# Mutating a nanobody against a Campylobacter heme utilization protein

The target is a heme iron utilization protein of the ChuX/HutX family, from Campylobacter.

Target sequence: MREKIKALLERNPKISLGEIAKELNISDYEVLLNLPEELCKAAGGERFGEVIKELEGWGEVLFVKNTPNFIIEFRTKIPSGRNAQGFYNFGMGAKGEESHGLGILGGHLRADAIEKIFFVTQTFMGLVTKSVQFYDKNGENIFKIYVARDEKRELSPTQVKAFEEFKAKL

Starting nanobody, numbered sequentially along the chain: EVQLVESGGGLVQPGGSLTLSCAASGFTFSIYRFAWYRQAPGKKRELVAFIDADGFTKYMDSVKGRFTISRDNAKNSVYLQMNSLRAEDTAVYYCAAQGEHDEDRSWGQGTLVTVSS

Here is the predicted structure of the unmutated complex.
């Protein structure tokens, strides 16, 4: 599979990851597992604590969940969170209070369900994207965090540096 | 599923103008980003112009100041206004669409633009 993906990238350097998945009739997860390291590196799901703590330091990012019937996208800081009752709880305060109505990312993530965390670089329509993508044990996307852009659609240089430094230590 | 249909191609003299249209069907047009690509015979497909959901635009250097990409969310349509056309602009022009963080890109069938005296 890795050789087939490499051949497609050599033949068409502008091919998107979704187009690779369709051409080879494989899942997005299988594409991500088989990309060259300059485009994608993975951490095991056991490293979620390290990854989420890193993201807390990036400032404003773009949170994305994409399903066939509902695409959720919003700009947010990744808040601090707490492990409690079998979940990692985004935006849970020191007293266990939830951040209802405060405009802070909230939610409950079963972090032990994470199989892979991918650091992905791709180009679409002349724009480079960098994202951290969380996949479960069934190879399904849980959510994605994208490096922020400015008004000229340039990636945040600070976040790009942080992305590449963390990716290099994988 | 987004479907894209290009129109407005044809034969035009050098220095002339042409407007390409791309009609999209789908409830999510307003959150999609669009681009025009072109492909001349024997050449690779190249990005000509890009417009995102917020109206930000980007152009290849050789068309800056001559071409304008625009969108009309009410008509679910994307346009390419091509002015001061040159023989080198001869190509099949393709409309492409993608959700901002959707990895799948949709393509139209293309419309031929020929710039010839």
């Amino acid at each position: 599979m890795r050789e087939k993906i490499k051949a497609l990238l050599e033949r068409n350097p502008k091919i998107s990851l979704g187009e690779i998945a369709k051409e080879l009739n494989i899942s997005d997860y299988e594409v991500l597992l088989n990309l060259p390291e300059e485009l994608c590196k993975a951490a095991g799901g056991e490293r979620f604590g390290e990854v989420i703590k890193e993201l807390e330091g990036w400032g404003e990012v773009l949170f994305v969940k994409n399903t066939p019937n509902f695409i959720i996208e919003f700009r947010t800081k990744i808040p601090s969170g707490r492990n409690a009752q079998g979940f990692y709880n985004f935006g849970m305060g020191a007293k266990g209070e939830e951040s209802h109505g405060l405009g802070i990312l909230g939610g409950h993530l079963r972090a032990d369900a994470i199989e892979k965390i991918f650091f992905v670089t791709q180009t679409f329509m002349g724009l480079v994207t960098k994202s951290v993508q969380f996949y479960d044990k069934n190879g399904e996307n849980i959510f994605k965090i994208y490096v922020a852009r400015d008004e000229k659609r340039e990636l945040s240089p600070t976040q790009v540096k942080a992305f590449e430094e963390f990716k290099a230590k994988l | 599923e987004v479907q894209l249909v290009e129109s407005g191609g044809g034969l035009v003299q050098p220095g002339g103008s042409l407007t390409l249209s791309c009609a999209a069907s789908g409830f999510t047009f307003s959150i999609y980003r669009f681009a025009w690509y072109r492909q001349a015979p024997g050449k690779k497909r190249e990005l000509v112009a890009f417009i995102d959901a917020d109206g930000f635009t980007k152009y290849m250097d050789s068309v800056k100041g001559r071409f304008t990409i625009s969108r009309d969310n009410a008509k679910n349509s994307v346009y390419l206004q091509m002015n001061s056309l040159r023989a080198e602009d001869t190509a099949v022009y393709y409309c492409a669409a993608q959700g901002e963080h959707d990895e799948d890109r949709s393509w139209g069938q293309g419309t031929l633009v020929t710039v010839s005296s």

Every structure and binding outcome described here is computed rather than measured.

## Mutant 1

His101, in the nanobody's CDR3 loop, rests against target Leu62, Val64 and Tyr146 and hydrogen-bonds to Glu73. What follows from mutating His101 to Phe?

Result: The ranking hardly moves, and the starting nanobody remains the working design. Phe keeps these neighbors but loses the Glu73 bond, while its backbone bonds to target Asn66. Either ring seems to suit this largely hydrophobic patch.

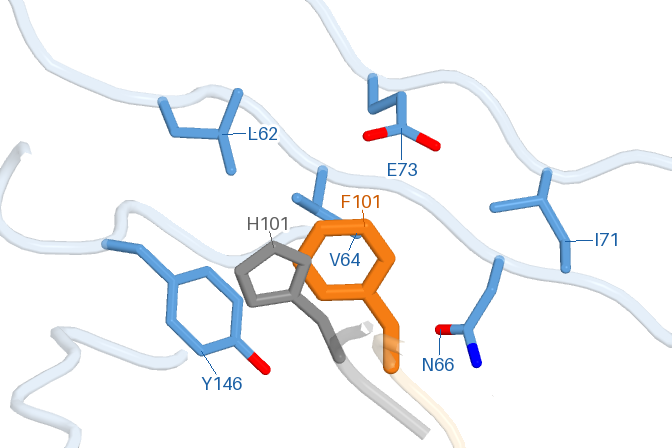
His101 to Phe, with the old side chain gray, the new one orange, and target residues including Leu62, Val64, Glu73 and Tyr146 blue. The close-ups each come from a single predicted structure, whose polar contacts are dashed; the text follows the consensus of the predictions, so the two can differ.

## Mutant 2

Phe50 in CDR2 lies against target Met125 and Leu127. How does Phe50 to Ile fare?

Result: It ranks lower and is dropped. No reliable bound structure emerges, so it is only an inference that Ile covers these hydrophobic residues less well than a broad ring.

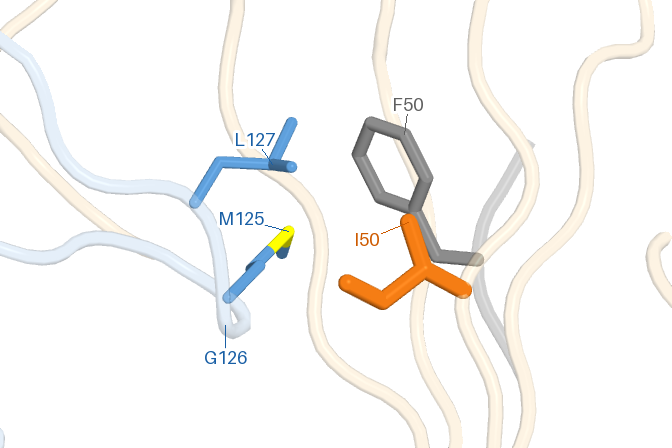
Phe50 to Ile, with target Met125, Gly126 and Leu127.

## Mutant 3

Gln98 in CDR3 contacts target Phe124 and Met125. What does Gln98 to Tyr do?

Result: The mutation is predicted to weaken binding, so Gln stays. The modelled complex is too uncertain to interpret, though the ring may be too bulky here.

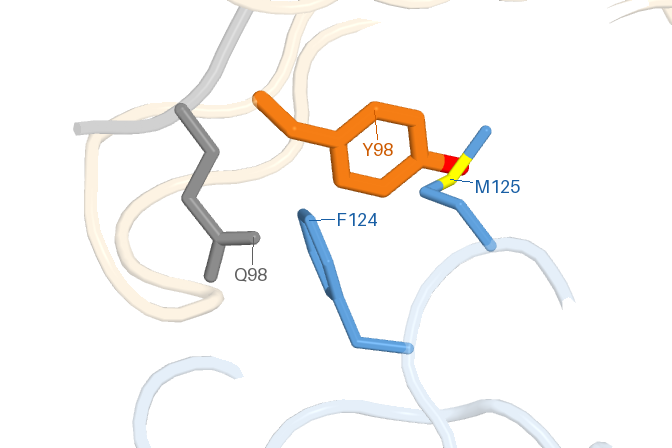
Gln98 to Tyr, with target Phe124 and Met125.

## Mutant 4

Gly99 in CDR3 has no consistent contact with the target. What is the effect of Gly99 to Arg?

Result: A predicted gain makes this the working design. Arg reaches target Ile71, and nanobody Lys44 picks up contacts with target Glu10 and Pro13. The long side chain probably covers surface that glycine leaves bare.

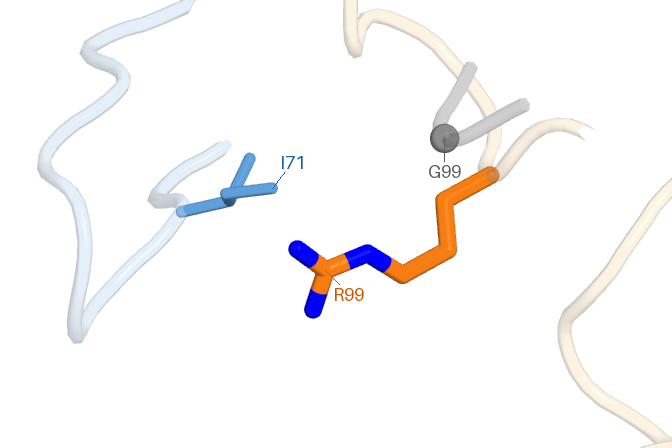
Gly99 to Arg, with target Ile71.

## Mutant 5

Phe56 in CDR2 leans on target Lys152 and Arg153, while Glu103 in CDR3 hydrogen-bonds to target Gln122. What happens with Phe56 to Trp plus Glu103 to Tyr?

Result: The pair ranks about level, and neither is kept. Trp holds the old contacts and adds target Leu127. Tyr lies along target Leu17, Asp28 and Gln122 and bonds to Gln133. Both mutations may be neutral, or their effects may cancel.

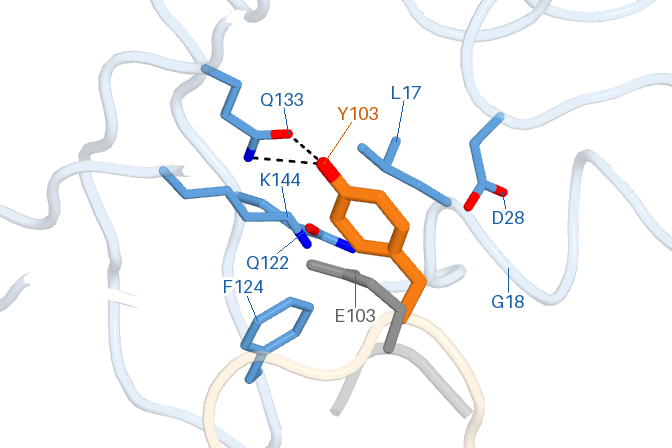
Glu103 to Tyr, with target residues including Leu17, Asp28, Gln122 and Gln133.

## Mutant 6

Asp54 in CDR2 forms a salt bridge with target Arg153, and nanobody Glu103 still bonds to target Gln122. How do Asp54 to Glu and Glu103 to Asn fare together?

Result: They rank higher, and both enter the working design. Glu54 preserves the bridge. Asn103 hydrogen-bonds to target Asp28 and Gln122, touches Leu17 and pairs backbones with Gly18. Replacing a negative charge near Asp28 with a hydrogen-bond donor plausibly helps, but neither mutation is tested alone.

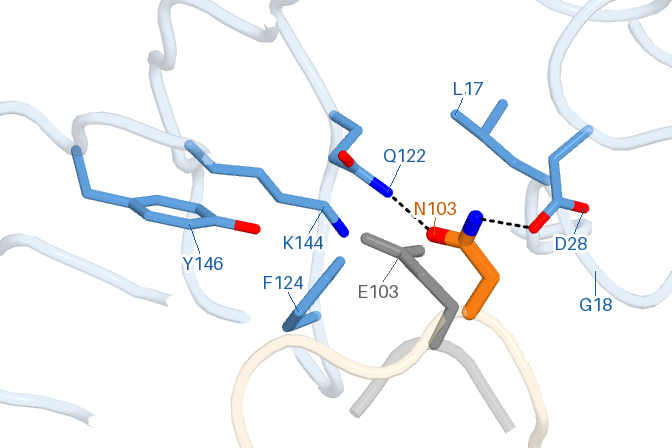
Glu103 to Asn, with target residues including Leu17, Gly18, Asp28 and Gln122.

## Mutant 7

Arg105 in CDR3 forms a salt bridge with target Glu19 and bonds to the backbone of Lys14. What comes of Arg105 to Ile?

Result: Predicted binding is essentially unchanged, and the working design stands. Ile only grazes target Ser16, Glu19 and Met125, while nanobody Phe50 and Lys58 gain contacts. Either these compensate, or the arginine's bonds contribute little overall.

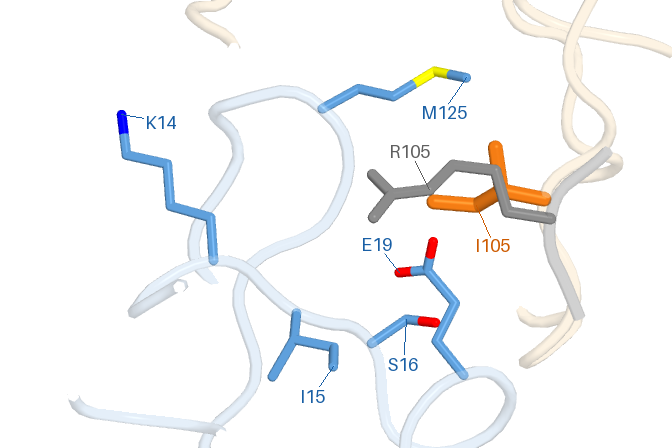
Arg105 to Ile, with target residues including Lys14, Ser16, Glu19 and Met125.

## Mutant 8

Nanobody His101 now touches target Val64 and Tyr146 and bonds to Glu73. Where does His101 to Arg rank?

Result: Far lower, so His stays. Arg contacts target Leu62, Val64 and Tyr146 but makes no bond to Glu73, and nanobody Asn103 loses its bond to target Asp28. Since Phe gives up the Glu73 bond harmlessly, the likelier problem is a long, charged side chain in a hydrophobic site.

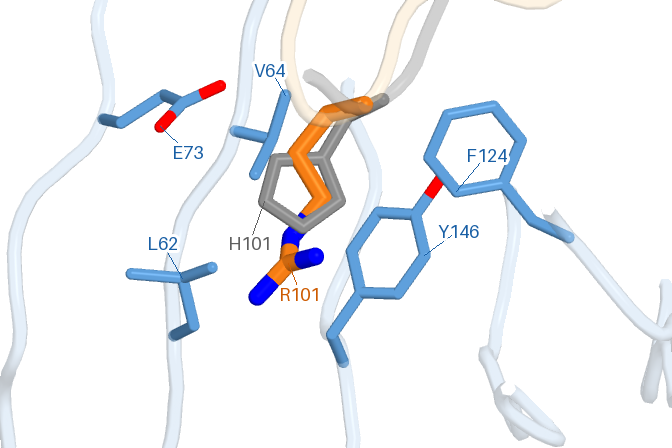
His101 to Arg, with target residues including Leu62, Val64, Glu73 and Tyr146.

## Mutant 9

Arg33 in CDR1 touches target Met125 and hydrogen-bonds to the backbone of Phe124. What does Arg33 to Ala do?

Result: It is predicted to boost binding and joins the working design. Ala sits against target Phe124, and nanobody Phe50 gains contact with target Phe124 and Met125. Removing a bulky, charged residue seems to let this hydrophobic stretch settle closer.

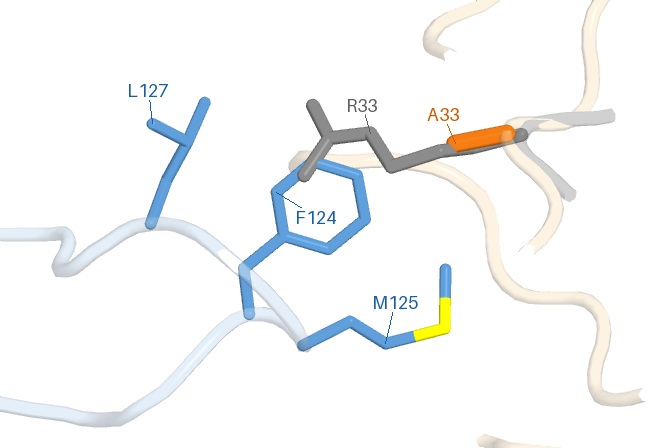
Arg33 to Ala, with target Phe124, Met125 and Leu127.

## Mutant 10

Nanobody Gln98 still lies against target Phe124 and Met125. How does Gln98 to Asp compare?

Result: It ranks about the same and is not adopted. Asp keeps these contacts, although nanobody Asn103 loses its backbone bonds to target Ser16 and Gly18. Taken with the Tyr mutant, this suggests that size matters more than charge here.

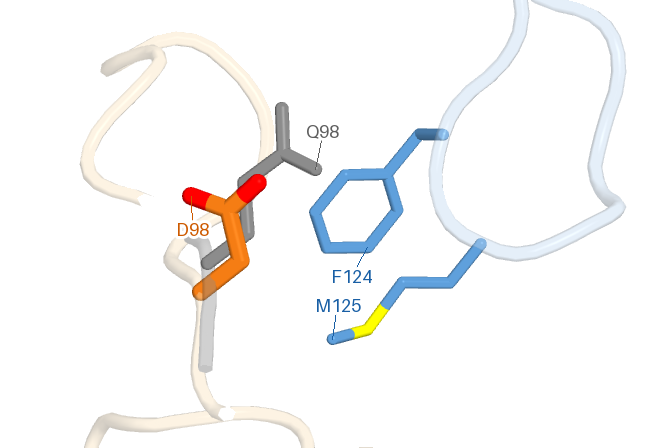
Gln98 to Asp, with target Phe124 and Met125.

## Mutant 11

Nanobody Arg105 now touches target Ser16 and Met125 and retains its salt bridge to Glu19. What follows from the charge reversal Arg105 to Glu?

Result: The mutant is predicted to strengthen binding and becomes the working design. Glu hydrogen-bonds to target Ser16 and, through its backbone, to Lys22. It sits near the like charge of target Glu19, but nanobody framework residue Arg45 now forms a salt bridge with Glu19, which may offset the repulsion.

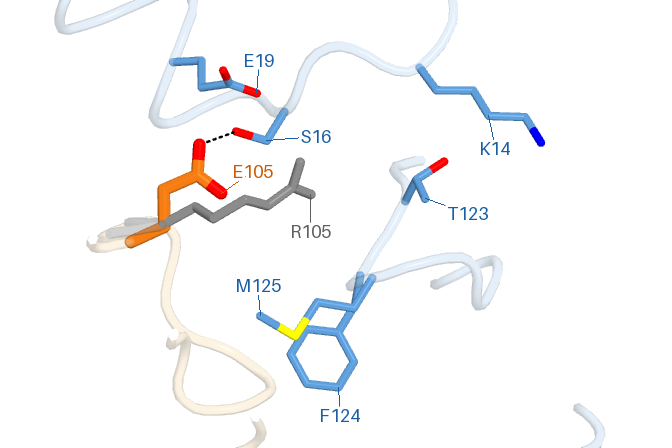
Arg105 to Glu, with target residues including Ser16, Glu19 and Met125.

## Mutant 12

Asp52 in CDR2 makes a salt bridge with target Arg153. What is the effect of Asp52 to Leu?

Result: This is a predicted loss, and Asp stays. Leu touches target Phe124 and Arg153, and nanobody Glu100 now pairs with that arginine. Apparently neither makes up for the original bridge.

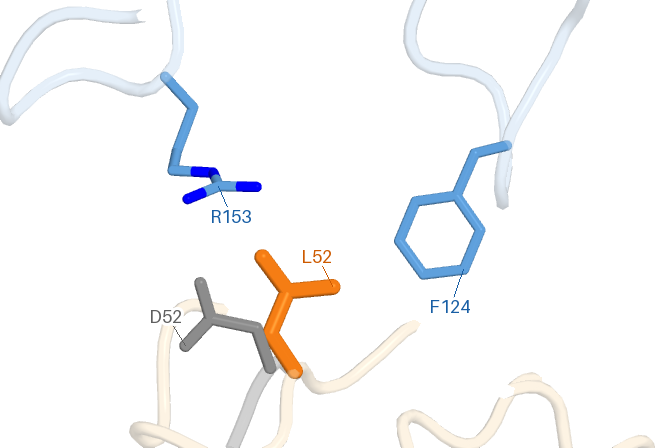
Asp52 to Leu, with target Phe124 and Arg153.

## Mutant 13

Nanobody Phe56 rests on target Lys152 and Arg153. How does Phe56 to His fare?

Result: It ranks far lower and is discarded. His makes no lasting target contact, and nanobody Phe50 loses touch with target Leu127. The smaller, more polar ring probably covers the long Lys and Arg side chains poorly.

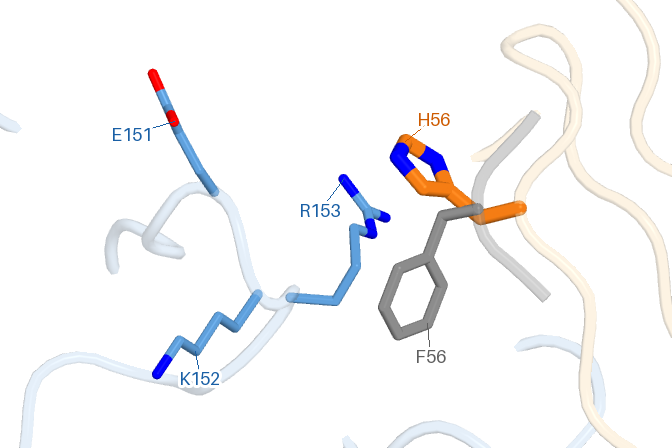
Phe56 to His, with target Glu151, Lys152 and Arg153.

## Mutant 14

In CDR3, Ala96 just brushes target Met125, and Asp102 has only marginal contact with target Asn66. What do Ala96 to Leu and Asp102 to Leu do together?

Result: They are predicted to diminish binding, and neither is kept. Leu96 meets target Met125, and Leu102 meets target Asn66 and Ile71. However, nanobody Gln98 loses contact with Met125, and nanobody Arg45 loses its salt bridge. Added bulk may displace useful contacts, though the two mutations' effects cannot be separated.

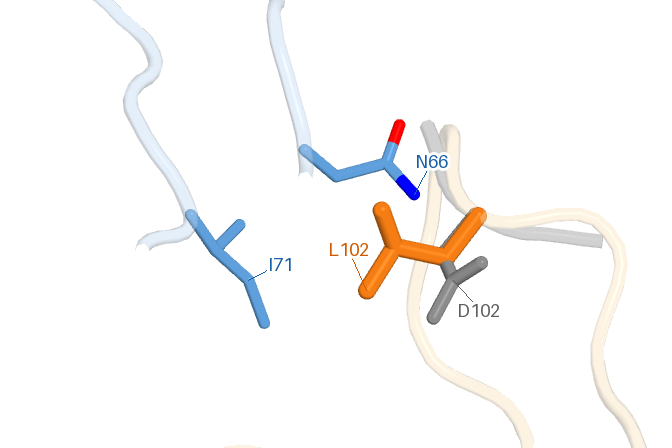
Asp102 to Leu, with target Asn66 and Ile71.

## Mutant 15

Nanobody Ala33 touches target Phe124, and nanobody Phe56 covers target Lys152 and Arg153. What comes of Ala33 to Val with Phe56 to Thr?

Result: A large predicted loss leaves the working design as it is. Val contacts target Met125 instead, Thr scarcely reaches Arg153, and nanobody Glu54 loses its salt bridge. The His56 mutant suggests that losing Phe could suffice, but Val may contribute.

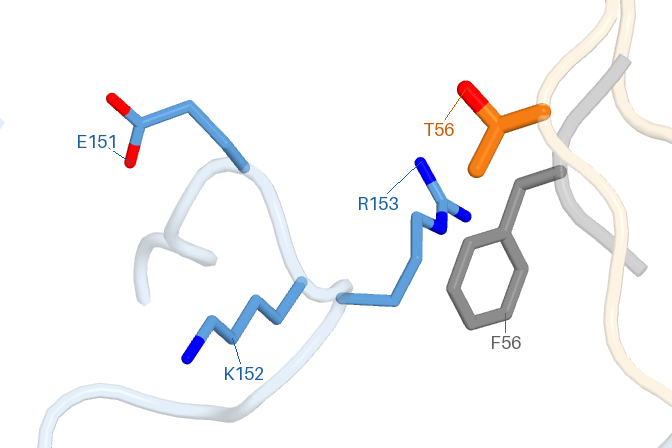
Phe56 to Thr, with target Glu151, Lys152 and Arg153.

## Mutant 16

Nanobody Ala33 sits against target Phe124. Where does Ala33 to Trp rank?

Result: Lower, so Ala remains. Trp spans target Phe124, Met125 and Leu127, but nanobody Phe50 loses contact with Phe124, and nanobody Arg99 loses a hydrogen bond to target Asn66. Like the original Arg33, Trp may obstruct its neighbors' fit.

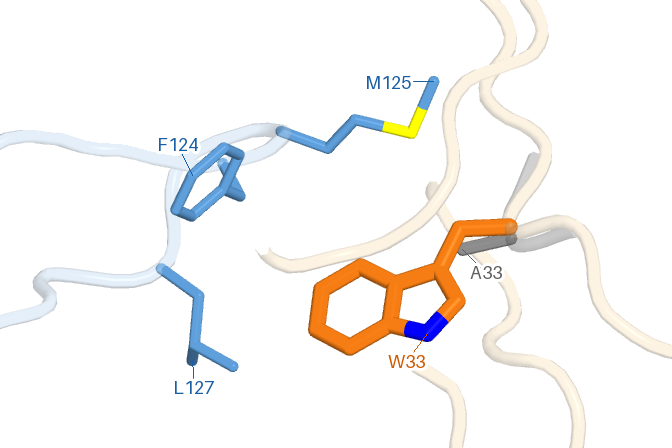
Ala33 to Trp, with target Phe124, Met125 and Leu127.

## Mutant 17

Asp104 in CDR3 forms a salt bridge with target Lys22. What does Asp104 to Phe do?

Result: Binding is predicted to weaken, and the mutation is dropped. Phe lies against target Gly18, probably a poor exchange for the charge pair on this helix.

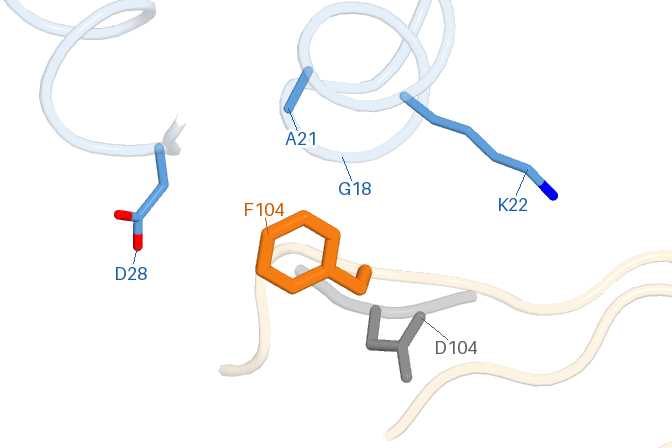
Asp104 to Phe, with target Gly18, Ala21, Lys22 and Asp28.

## Mutant 18

Nanobody Phe56 lies across target Lys152 and Arg153. How does Phe56 to Ile compare?

Result: It ranks much lower, and Phe stays. Ile only skims Arg153, and new contacts from nanobody Lys58 to target Leu127 and Glu154 do not compensate. Hydrophobicity alone seems insufficient without the reach of a large ring.

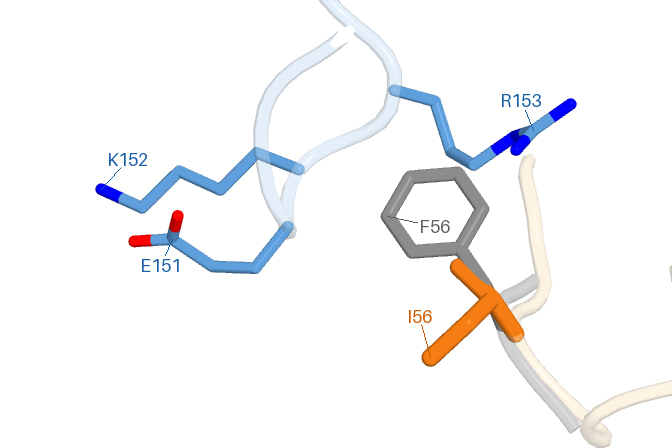
Phe56 to Ile, with target Glu151, Lys152 and Arg153.

## The final design and what the target wants

Mutant 11 is the best overall and ranks far higher than the start, with a confidently predicted interface. It carries Arg33 to Ala, Asp54 to Glu, Gly99 to Arg, Glu103 to Asn and Arg105 to Glu.

Final sequence: EVQLVESGGGLVQPGGSLTLSCAASGFTFSIYAFAWYRQAPGKKRELVAFIDAEGFTKYMDSVKGRFTISRDNAKNSVYLQMNSLRAEDTAVYYCAAQREHDNDESWGQGTLVTVSS

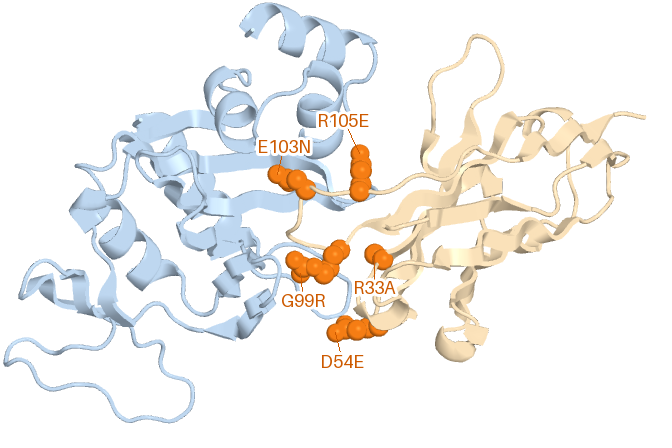
The final complex, with the target pale blue, the nanobody pale orange and the side chains that differ from the start as orange spheres.

Around target Phe124, Met125 and Leu127, the predictions favor a close hydrophobic fit, with nanobody Phe50, a small residue at 33 and a modestly sized one at 98. At target Lys152 and Arg153, they favor a large aromatic ring at nanobody position 56, beside acidic residues at 52 and 54.

In CDR3, the favored Arg99 reaches target Asn66, Ile71 and Glu73, while His or Phe at 101 covers target Leu62, Val64 and Tyr146. Polar partners suit the rest: nanobody Asn103 (tested only alongside Glu54) for target Asp28 and Gln122, Asp104 for target Lys22, and Glu105 for target Ser16.

The largest predicted losses argue against shrinking nanobody residue 56 or placing Arg at 101. The predictions also disfavor bulky residues at 33 or 98, Ile at 50, paired leucines at 96 and 102, and trading the salt bridges at 52 or 104 for hydrophobic contact.